A nanobody against an acidic strand and helix surface of a HicB family protein

A surface that mixes carboxylates with aliphatic and hydroxyl side chains poses a problem of desolvation: a binder must cover the nonpolar atoms while replacing the water it strips from the polar ones. The target here, a predicted nuclease of the RNase H fold from the HicB family of Gammaproteobacteria, presents such a surface. All structures and binding effects described are computed rather than measured, and may be mistaken.

The target sequence is MNAQDYGITVRRVIEEGEPCFEARVRELPDVVEYADTFEEAYELAIDTIETTAEALAEQGRAMPGPQPPADDFSGRITLRVPKTLHRALAHLAEDEGVSLNQHIVTVLSYCQNAPYGAGTPES

The starting nanobody is EVQLLESGGGEVQPGGSLRLSCAASGFKFRLSDMHWYRQAPGKQREWVSTIDTGGGTEYASSVKGRFTISRDNAKNTLYLQMSSLRAEDTAVYYCAKVVLPLGPEPVAAYWGQGTLVTVKP

A model of the two together, with the target as the first chain:
């Protein structure tokens, strides 16, 4: 685990009339640290991530891993598919009177929402 | 470097009182929620009390009405005033910062080393 890979946000804030820097960790919403400088707030957040990982490990529990920010999803993806699959999808989209993109979105949405259980069946 | 140093523990008769202190450094104490936990021999660490940045307090049902959490932001010190002590209050008492409420046992990023309170039978 590398604490630098976590979503650490440091911003200048005013708390009780005094300026300081607030560090938050996206993956660990309960972690909030304050310091007088940007660097101190960042370093304290790093320390807190590392100490949290150690505390969880002592209990045999997994640390939540780094995750990409939710707002970084543009909704655009690029796929490479076999020519035969491409042709089949395009044919089906034409038959339904929709764009290829619209047809693909429909298929993906259906599969993602199919009733197969909320969690995984693995332990 | 975050440091939490508890003191004030000792031996006391049932019905007695003790005041625990926790000296804090390495972070902006006034902007942090602060917590007391305790661990009796052979048991899991359990939550005792919390004081937020605005002075709001919460207590475990087993200590409500007997224990009082307070803070002195000018001295960077957390307190626990314990009254009407019982044998079941015997434990090592810890102050804590950055508590994650996930799972069956709470996890704190920072604990002090603890101070022992013994209530004689």
């Amino acid at each position: 685990m590398n604490a630098q890979d976590y979503g650490i946000t440091v911003r200048r804030v005013i708390e009780e009339g005094e300026p300081c820097f607030e560090a938050r960790v996206r993956e660990l919403p309960d972690v909030v640290e304050y310091a007088d400088t940007f660097e101190e707030a960042y370093e304290l957040a790093i320390d807190t991530i590392e100490t949290t990982a150690e505390a969880l490990a002592e209990q045999g529990r997994a640390m939540p891993g780094p995750q990409p920010p939710a707002d970084d999803f543009s909704g655009r993806i690029t796929l490479r598919v076999p020519k035969t699959l491409h042709r089949a999808l395009a044919h089906l989209a034409e038959d339904e009177g929709v764009s290829l993109n619209q047809h693909i979105v429909t298929v993906l949405s259906y599969c993602q929402n199919a009733p197969y259980g909320a969690g995984t069946p693995e332990s | 470097e975050v440091q939490l140093l508890e003191s004030g523990g000792g031996e006391v008769q049932p019905g007695g009182s003790l005041r625990l202190s926790c000296a804090a450094s390495g972070f902006k104490f006034r902007l942090s929620d602060m917590h007391w936990y305790r661990q009796a021999p052979g048991k899991q660490r359990e939550w005792v009390s919390t004081i937020d940045t605005g002075g709001g307090t919460e207590y475990a049902s087993s200590v409500k009405g007997r224990f009082t959490i307070s803070r002195d932001n000018a001295k960077n010190t957390l307190y626990l005033q314990m009254s009407s002590l019982r044998a079941e209050d015997t434990a090592v008492y810890y102050c804590a910062k950055v508590v994650l409420p996930l799972g069956p046992e709470p996890v704190a990023a920072y604990w002090g080393q603890g101070t022992l309170v013994t209530v004689k039978p």

Numbering is sequential along each chain and follows no antibody scheme. Target residues are labelled as such, and all others are the binder's. Initially, CDR1 lies against the target's strands, with Lys28 paired to target Asp36, while CDR3 reaches along a helix. Each variant is made from, and compared with, the best design so far, called the parent sequence.

The first variant combines p.Arg30Lys and p.Glu105Ile. Arg30 forms salt bridges with target Glu16 and Glu18, while Glu105 contacts target Gln59 and Arg61. Once both mutations are made, the binder is predicted to grip about as tightly as the parent sequence, which is retained. Lys30 pairs only with target Glu18 and Ile105 has no lasting partner, suggesting that the lost contacts contribute little.

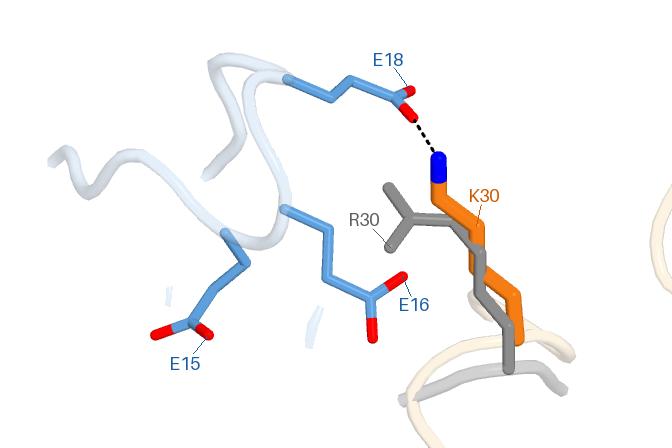
The p.Arg30Lys site, with the old side chain gray, the new one orange, and target Glu15, Glu16 and Glu18 blue. Each close-up shows one of several predicted models, with close polar atoms joined by dashes; the text goes by what most predictions agree on, which may be fewer bonds.

In CDR3, p.Leu100Asn and p.Tyr110Val replace a leucine resting on target Thr52 and a tyrosine that hydrogen-bonds to target Asp47 and Thr48 and covers target Thr51. This variant gives a large predicted loss of affinity and is dropped. No reliable binding geometry emerges, so neither mutation can be singled out.

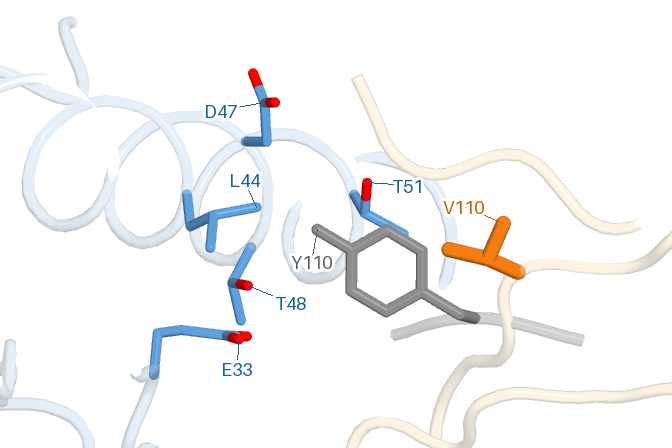
The p.Tyr110Val site with target Asp47, Thr48 and Thr51.

The pair p.Val99Ile and p.Val107Gln alters Val99, which grazes target Asp30, and Val107, which lies against target Ala55 and Leu56. When these are introduced, predicted binding improves, and the variant becomes the parent sequence. Ile99 now meets target Thr48 and Thr51, while Gln107 leans on target Arg61 and bonds through its backbone to target Gln59. Val98 loses its packing and Ala108 reaches target Thr52, so the loop may be settling more snugly on the helix.

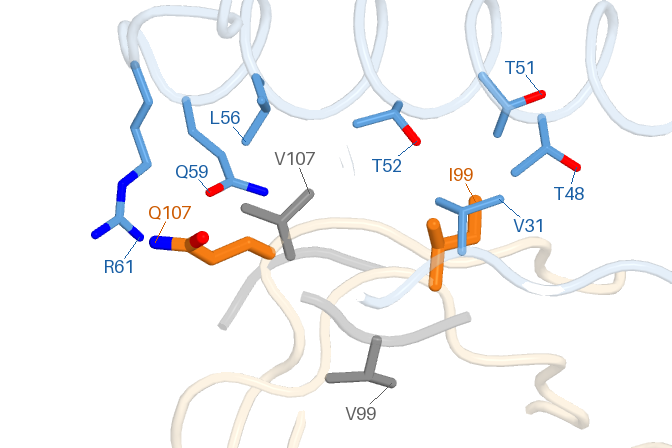
The p.Val99Ile and p.Val107Gln sites with target Thr48, Thr51, Gln59 and Arg61.

The mutations p.Leu102Ser and p.Pro104Asp change CDR3 residues that have no persistent target contact. If both are made, the binder is expected to bind better, and both are carried forward. Neither new residue engages the target steadily, so the contacts do not explain the gain.

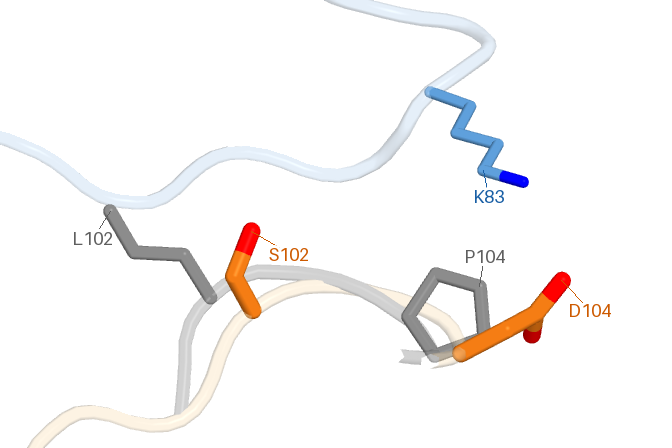
The p.Leu102Ser and p.Pro104Asp sites with target Lys83.

Next come p.Pro106Gly and p.Gln107Val, where Pro106 skims target Gln59 and Gln107 engages target Gln59 and Arg61. With these, the modelled binder appears to bind just as tightly, and the parent sequence stays. Val107 keeps the backbone bond to target Gln59 and Gly106 adds one to target Arg61, perhaps offsetting the packing lost at positions 107 and 108.

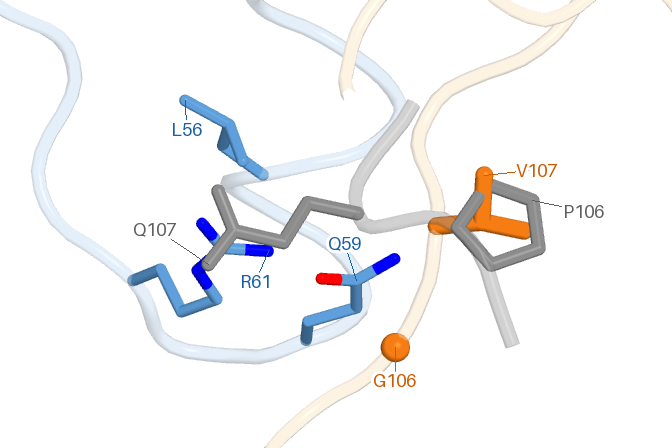
The p.Pro106Gly and p.Gln107Val sites with target Leu56, Gln59 and Arg61.

Another variant joins p.Gly26Lys, p.Pro106Tyr and p.Tyr110His. Gly26 brushes target Leu44, Pro106 brushes target Gln59, and Tyr110 lies across target Asp47, Thr48 and Thr51. Swapping in all three leaves a much weaker predicted binder, which is set aside. Lys26 and Tyr106 remain peripheral, and Lys28 leaves target Cys20. His110 still contacts target Thr48 and Thr51 but misses target Asp47, plausibly because imidazole has a shorter reach than phenol.

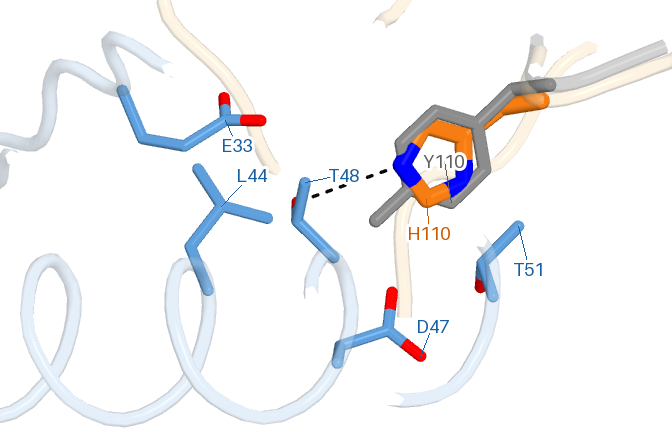
The p.Tyr110His site with target Asp47, Thr48 and Thr51.

The same residues, with the same partners, are changed by p.Gly26Lys, p.Pro106Ser and p.Tyr110Arg. Once these are made, the binder is predicted to grip far more loosely, and none is kept. Arg110 forms a salt bridge with target Asp47 and a hydrogen bond with target Thr51, but the ring's packing is gone and Glu1 approaches the same carboxylate. An ion pair seems a poor substitute for the ring, although the recurring Lys26 could also be responsible.

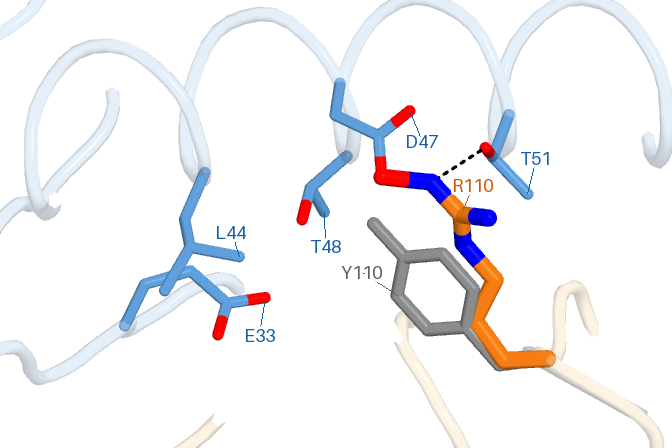
The p.Tyr110Arg site with target Asp47, Thr48 and Thr51.

The mutations p.Leu31Arg and p.Ile99Gln involve both loops: Leu31 nestles against target Glu15, Glu16 and Tyr34, and Ile99 against target Thr48 and Thr51. The variant shows a large computed loss of affinity and is discarded. It cannot be placed on the target with confidence. One or both sites may need nonpolar surface despite their polar surroundings.

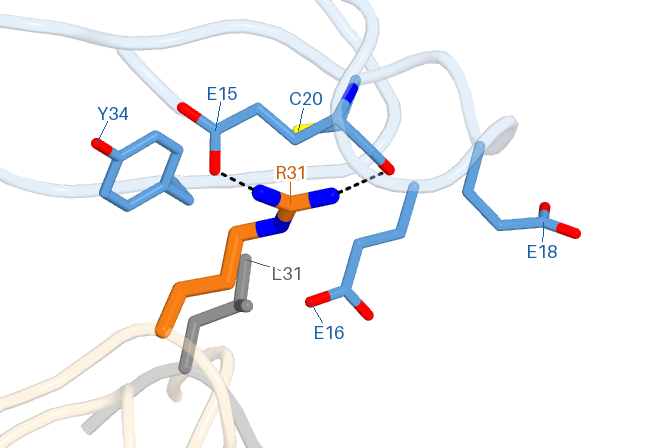
The p.Leu31Arg site with target Glu15, Glu16 and Tyr34.

In the set p.Pro101Leu, p.Gln107Thr and p.Ala109His, Gln107 holds target Gln59 and Arg61, whereas Pro101 and Ala109 merely skim target Asp30 and Thr51, respectively. When the set is introduced, predicted binding declines sharply, and the parent sequence stands. All three new residues make only glancing contact, and Lys28, Leu100 and Tyr110 each lose some packing, which suggests a shifted interface.

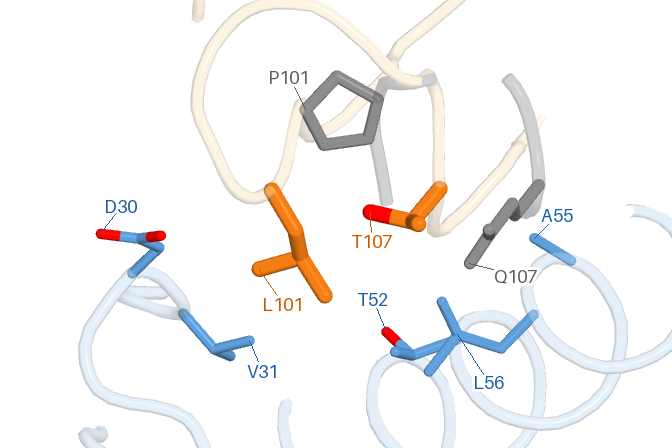
The p.Gln107Thr and p.Pro101Leu sites with target Asp30, Thr52, Ala55 and Leu56, the old binder overlaid on the new pose.

The mutations p.Gly56Ser, p.Glu105Gly and p.Pro106Gly affect Gly56 in CDR2 and Glu105, both currently without steady partners, and Pro106 beside target Gln59. If they are made, the binder is expected to bind better, and this becomes the parent sequence. Ser56 stays unengaged and the glycines touch lightly, but the Asp104 backbone now bonds to target Arg61, which Gln107 releases. Glycine's conformational freedom may permit this turn, though no mutation is tested alone.

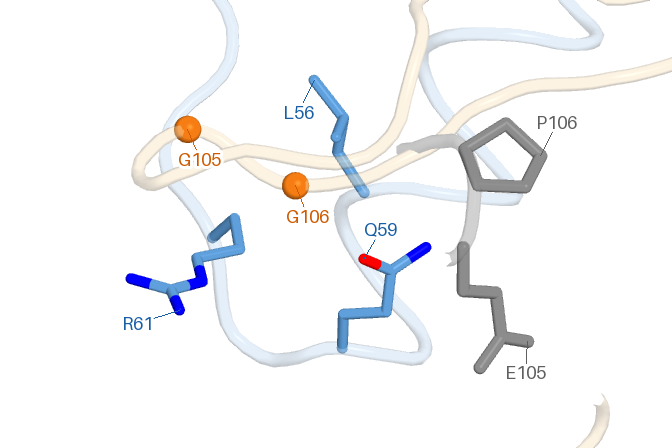
The p.Glu105Gly and p.Pro106Gly sites with target Leu56, Gln59 and Arg61, the old binder overlaid on the new pose.

The pair p.Lys97Tyr and p.Leu100Lys replaces a lysine salt-bridged to target Glu33 and a leucine now spanning target Asp30, Thr52 and Leu56. With these, the modelled binder appears to bind far less tightly, and neither is adopted. Tyr97 hydrogen-bonds to and rests on target Glu33, while Lys100 retains only target Asp30. The lost ion pair and the lost helix packing are both plausible causes.

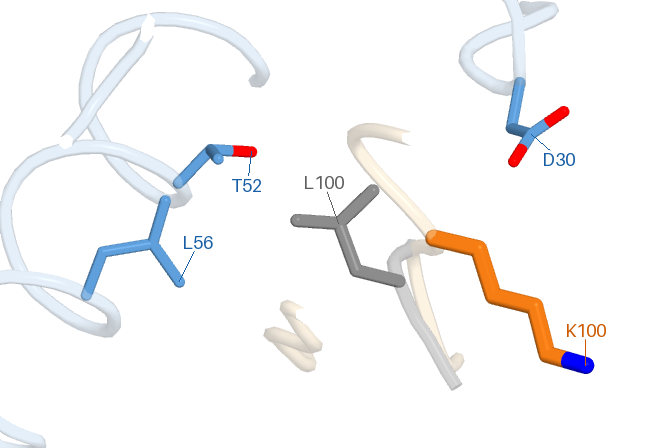
The p.Leu100Lys site with target Asp30, Thr52 and Leu56.

The mutations p.Leu31Phe and p.Lys97Gly alter the leucine on target Glu15, Glu16 and Tyr34 and, again, the partner of target Glu33. Swapping them in yields a much weaker predicted binder, which is not kept. No dependable complex is obtained, so crowding by the ring and removal of the charge remain conjectures.

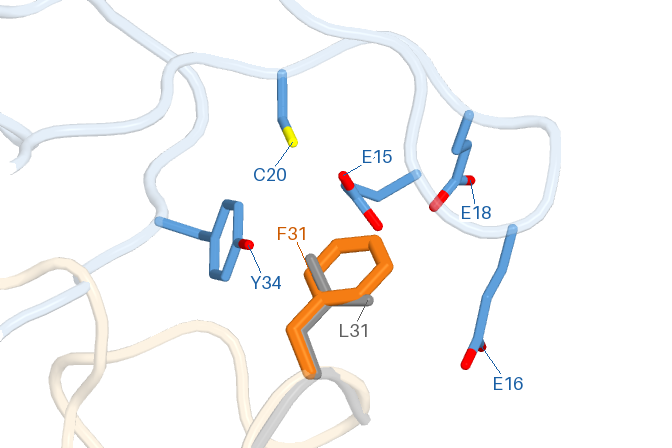
The p.Leu31Phe site with target Glu15, Glu16 and Tyr34, the variant overlaid on the earlier design's pose.

The reversion p.Ile99Val comes with p.Gly105Asp. Ile99 covers target Thr48 and Thr51, and Gly105 grazes target Leu56 and Arg61. Once both are made, the predicted grip is far looser, and the parent sequence is unchanged. Val99 has no steady contact, Asp105 only skims target Arg61, and Asp104 loses its backbone bond. Isoleucine's extra carbon probably helps it reach the helix, but the disturbed turn may matter too.

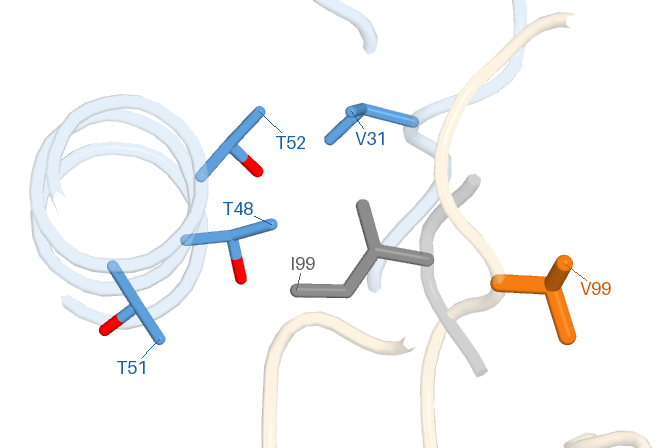
The p.Ile99Val site with target Thr48, Thr51 and Thr52.

The pair p.Ile99Arg and p.Ala108Leu changes the residues lying on target Thr48 and Thr51 and on target Thr52, respectively. The variant gives a large predicted loss of affinity and is dropped. Its position on the target is uncertain; the larger side chains may simply not fit against the helix.

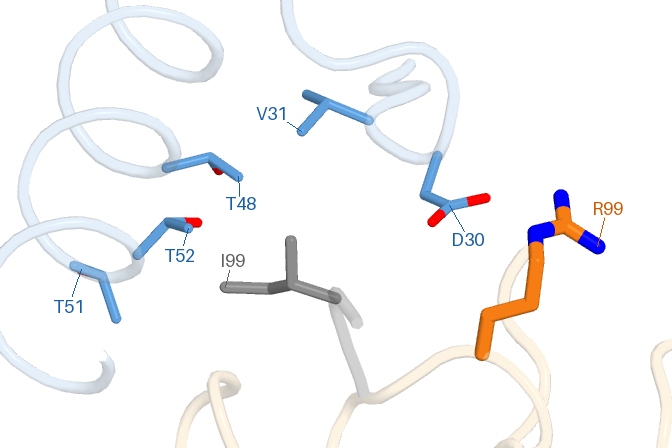
The p.Ile99Arg site with target Thr48, Thr51 and Thr52, the variant overlaid on the earlier design's pose.

Within CDR1, p.Gly26Pro, p.Arg30Leu and p.Leu31Met come together. Gly26 borders target Leu44, Arg30 bonds to target Glu15, Glu16 and Glu18, and Leu31 rests on target Glu15, Glu16 and Tyr34. When these are introduced, computed binding declines, and the parent sequence stays. Pro26 remains marginal, Met31 keeps most of the packing, and Leu30 disengages. The lost salt bridges likely outweigh new backbone bonds from Val2 to target Asp47 and from Lys28 to target Tyr34.

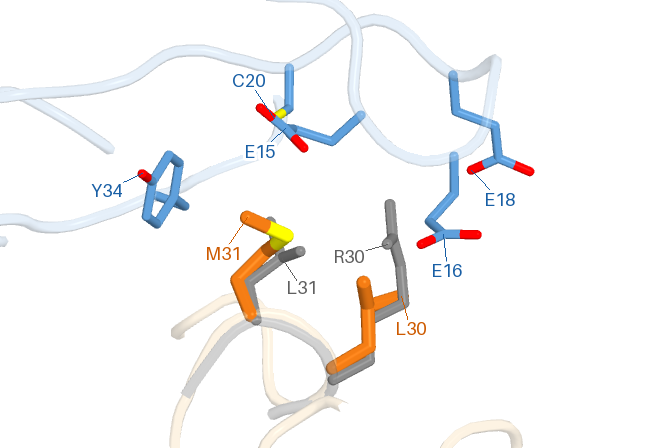
The p.Arg30Leu and p.Leu31Met sites with target Glu15, Glu16, Glu18 and Tyr34.

The mutations p.Gly26Ala and p.Tyr110Asn revisit the glycine near target Leu44 and the tyrosine on target Asp47, Thr48 and Thr51. If they are made, the binder is expected to bind far worse, so neither is retained. Ala26 stays peripheral, Asn110 hardly reaches the helix, and Glu1 nears the like charge of target Asp47. Loss of the phenol is the likeliest cause.

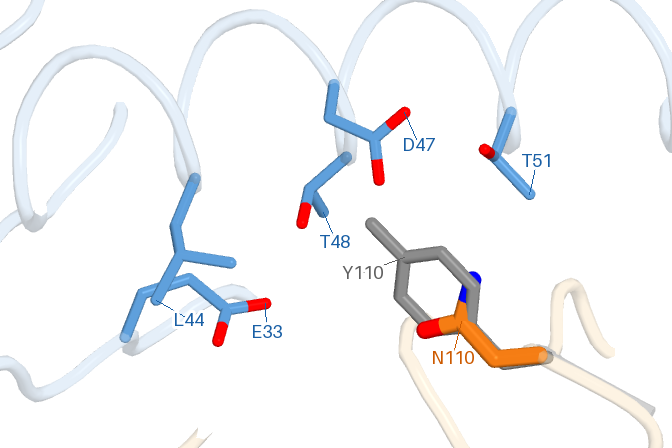
The p.Tyr110Asn site with target Asp47, Thr48 and Thr51.

In p.Leu31Ile with p.Gly106Ser, the leucine contacts target Glu15, Glu16 and Tyr34, and the glycine skims target Leu56, Gln59 and Arg61. With these, the modelled binder appears to bind less tightly and is set aside. Ile31 keeps the same partners, Ser106 touches lightly, and Thr53 gains a bond to target Glu16. However, Arg30 loses its bond to the backbone of target Glu15 and its packing on target Glu18, perhaps nudged by its β-branched neighbour.

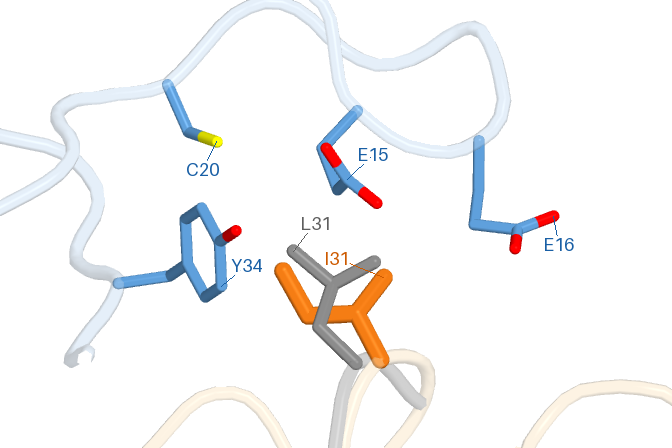
The p.Leu31Ile site with target Glu15, Glu16 and Tyr34.

The pair p.Gly26Glu and p.Phe27Leu changes residues that both graze target Leu44. Swapping them in leaves a much weaker predicted binder, which is not adopted. Neither new residue holds a contact, and in CDR3, Leu100 leaves target Leu56 and Asp104 leaves target Arg61. The local contacts explain little, though a reshaped CDR1 or repulsion from the acidic surface might shift the whole binder.

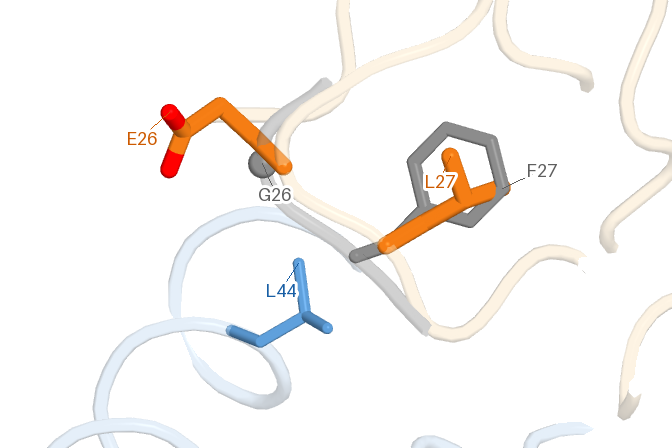
The p.Gly26Glu and p.Phe27Leu sites with target Leu44.

The best design overall carries p.Gly56Ser, p.Val99Ile, p.Leu102Ser, p.Pro104Asp, p.Glu105Gly, p.Pro106Gly and p.Val107Gln. It is predicted to bind far better than the starting nanobody, with a confidently modelled interface.

Its sequence is EVQLLESGGGEVQPGGSLRLSCAASGFKFRLSDMHWYRQAPGKQREWVSTIDTGGSTEYASSVKGRFTISRDNAKNTLYLQMSSLRAEDTAVYYCAKVILPSGDGGQAAYWGQGTLVTVKP

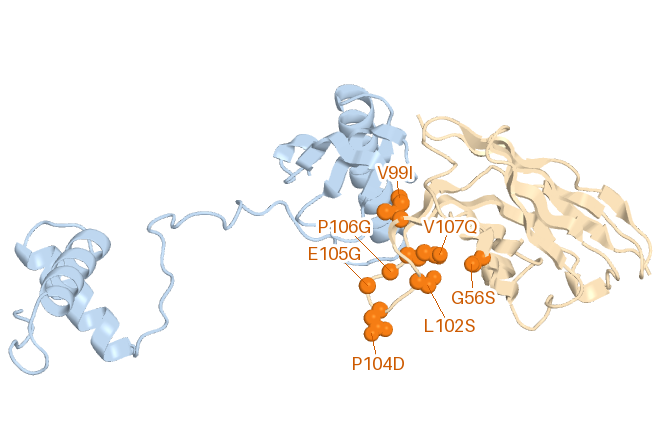
The whole final complex, with the target pale blue, the binder pale orange, and side chains that differ from the start as orange spheres.

Because the mutations come in groups, preferences at single positions are inferences. Along the target's strands, the predictions favor positive side chains facing carboxylates: Lys28 at target Asp36, arginine or lysine at position 30 near target Glu18, and Lys97 at target Glu33, with Leu31 packed against target Tyr34. Along the helix they favor aliphatic Ile99 and Leu100, a small Ala108, and Tyr110, which supplies both packing and hydrogen bonds. Near target Gln59 and Arg61 they favor backbone bonds from positions 104 and 107, with flexible glycines between. They disfavor replacing Tyr110, removing the positive charge at 30 or 97, and putting polar or charged groups at 31, 99 or 100, however acidic the surroundings. Gly26 and Phe27 are also best left alone, since every variant that alters them is predicted to bind more weakly.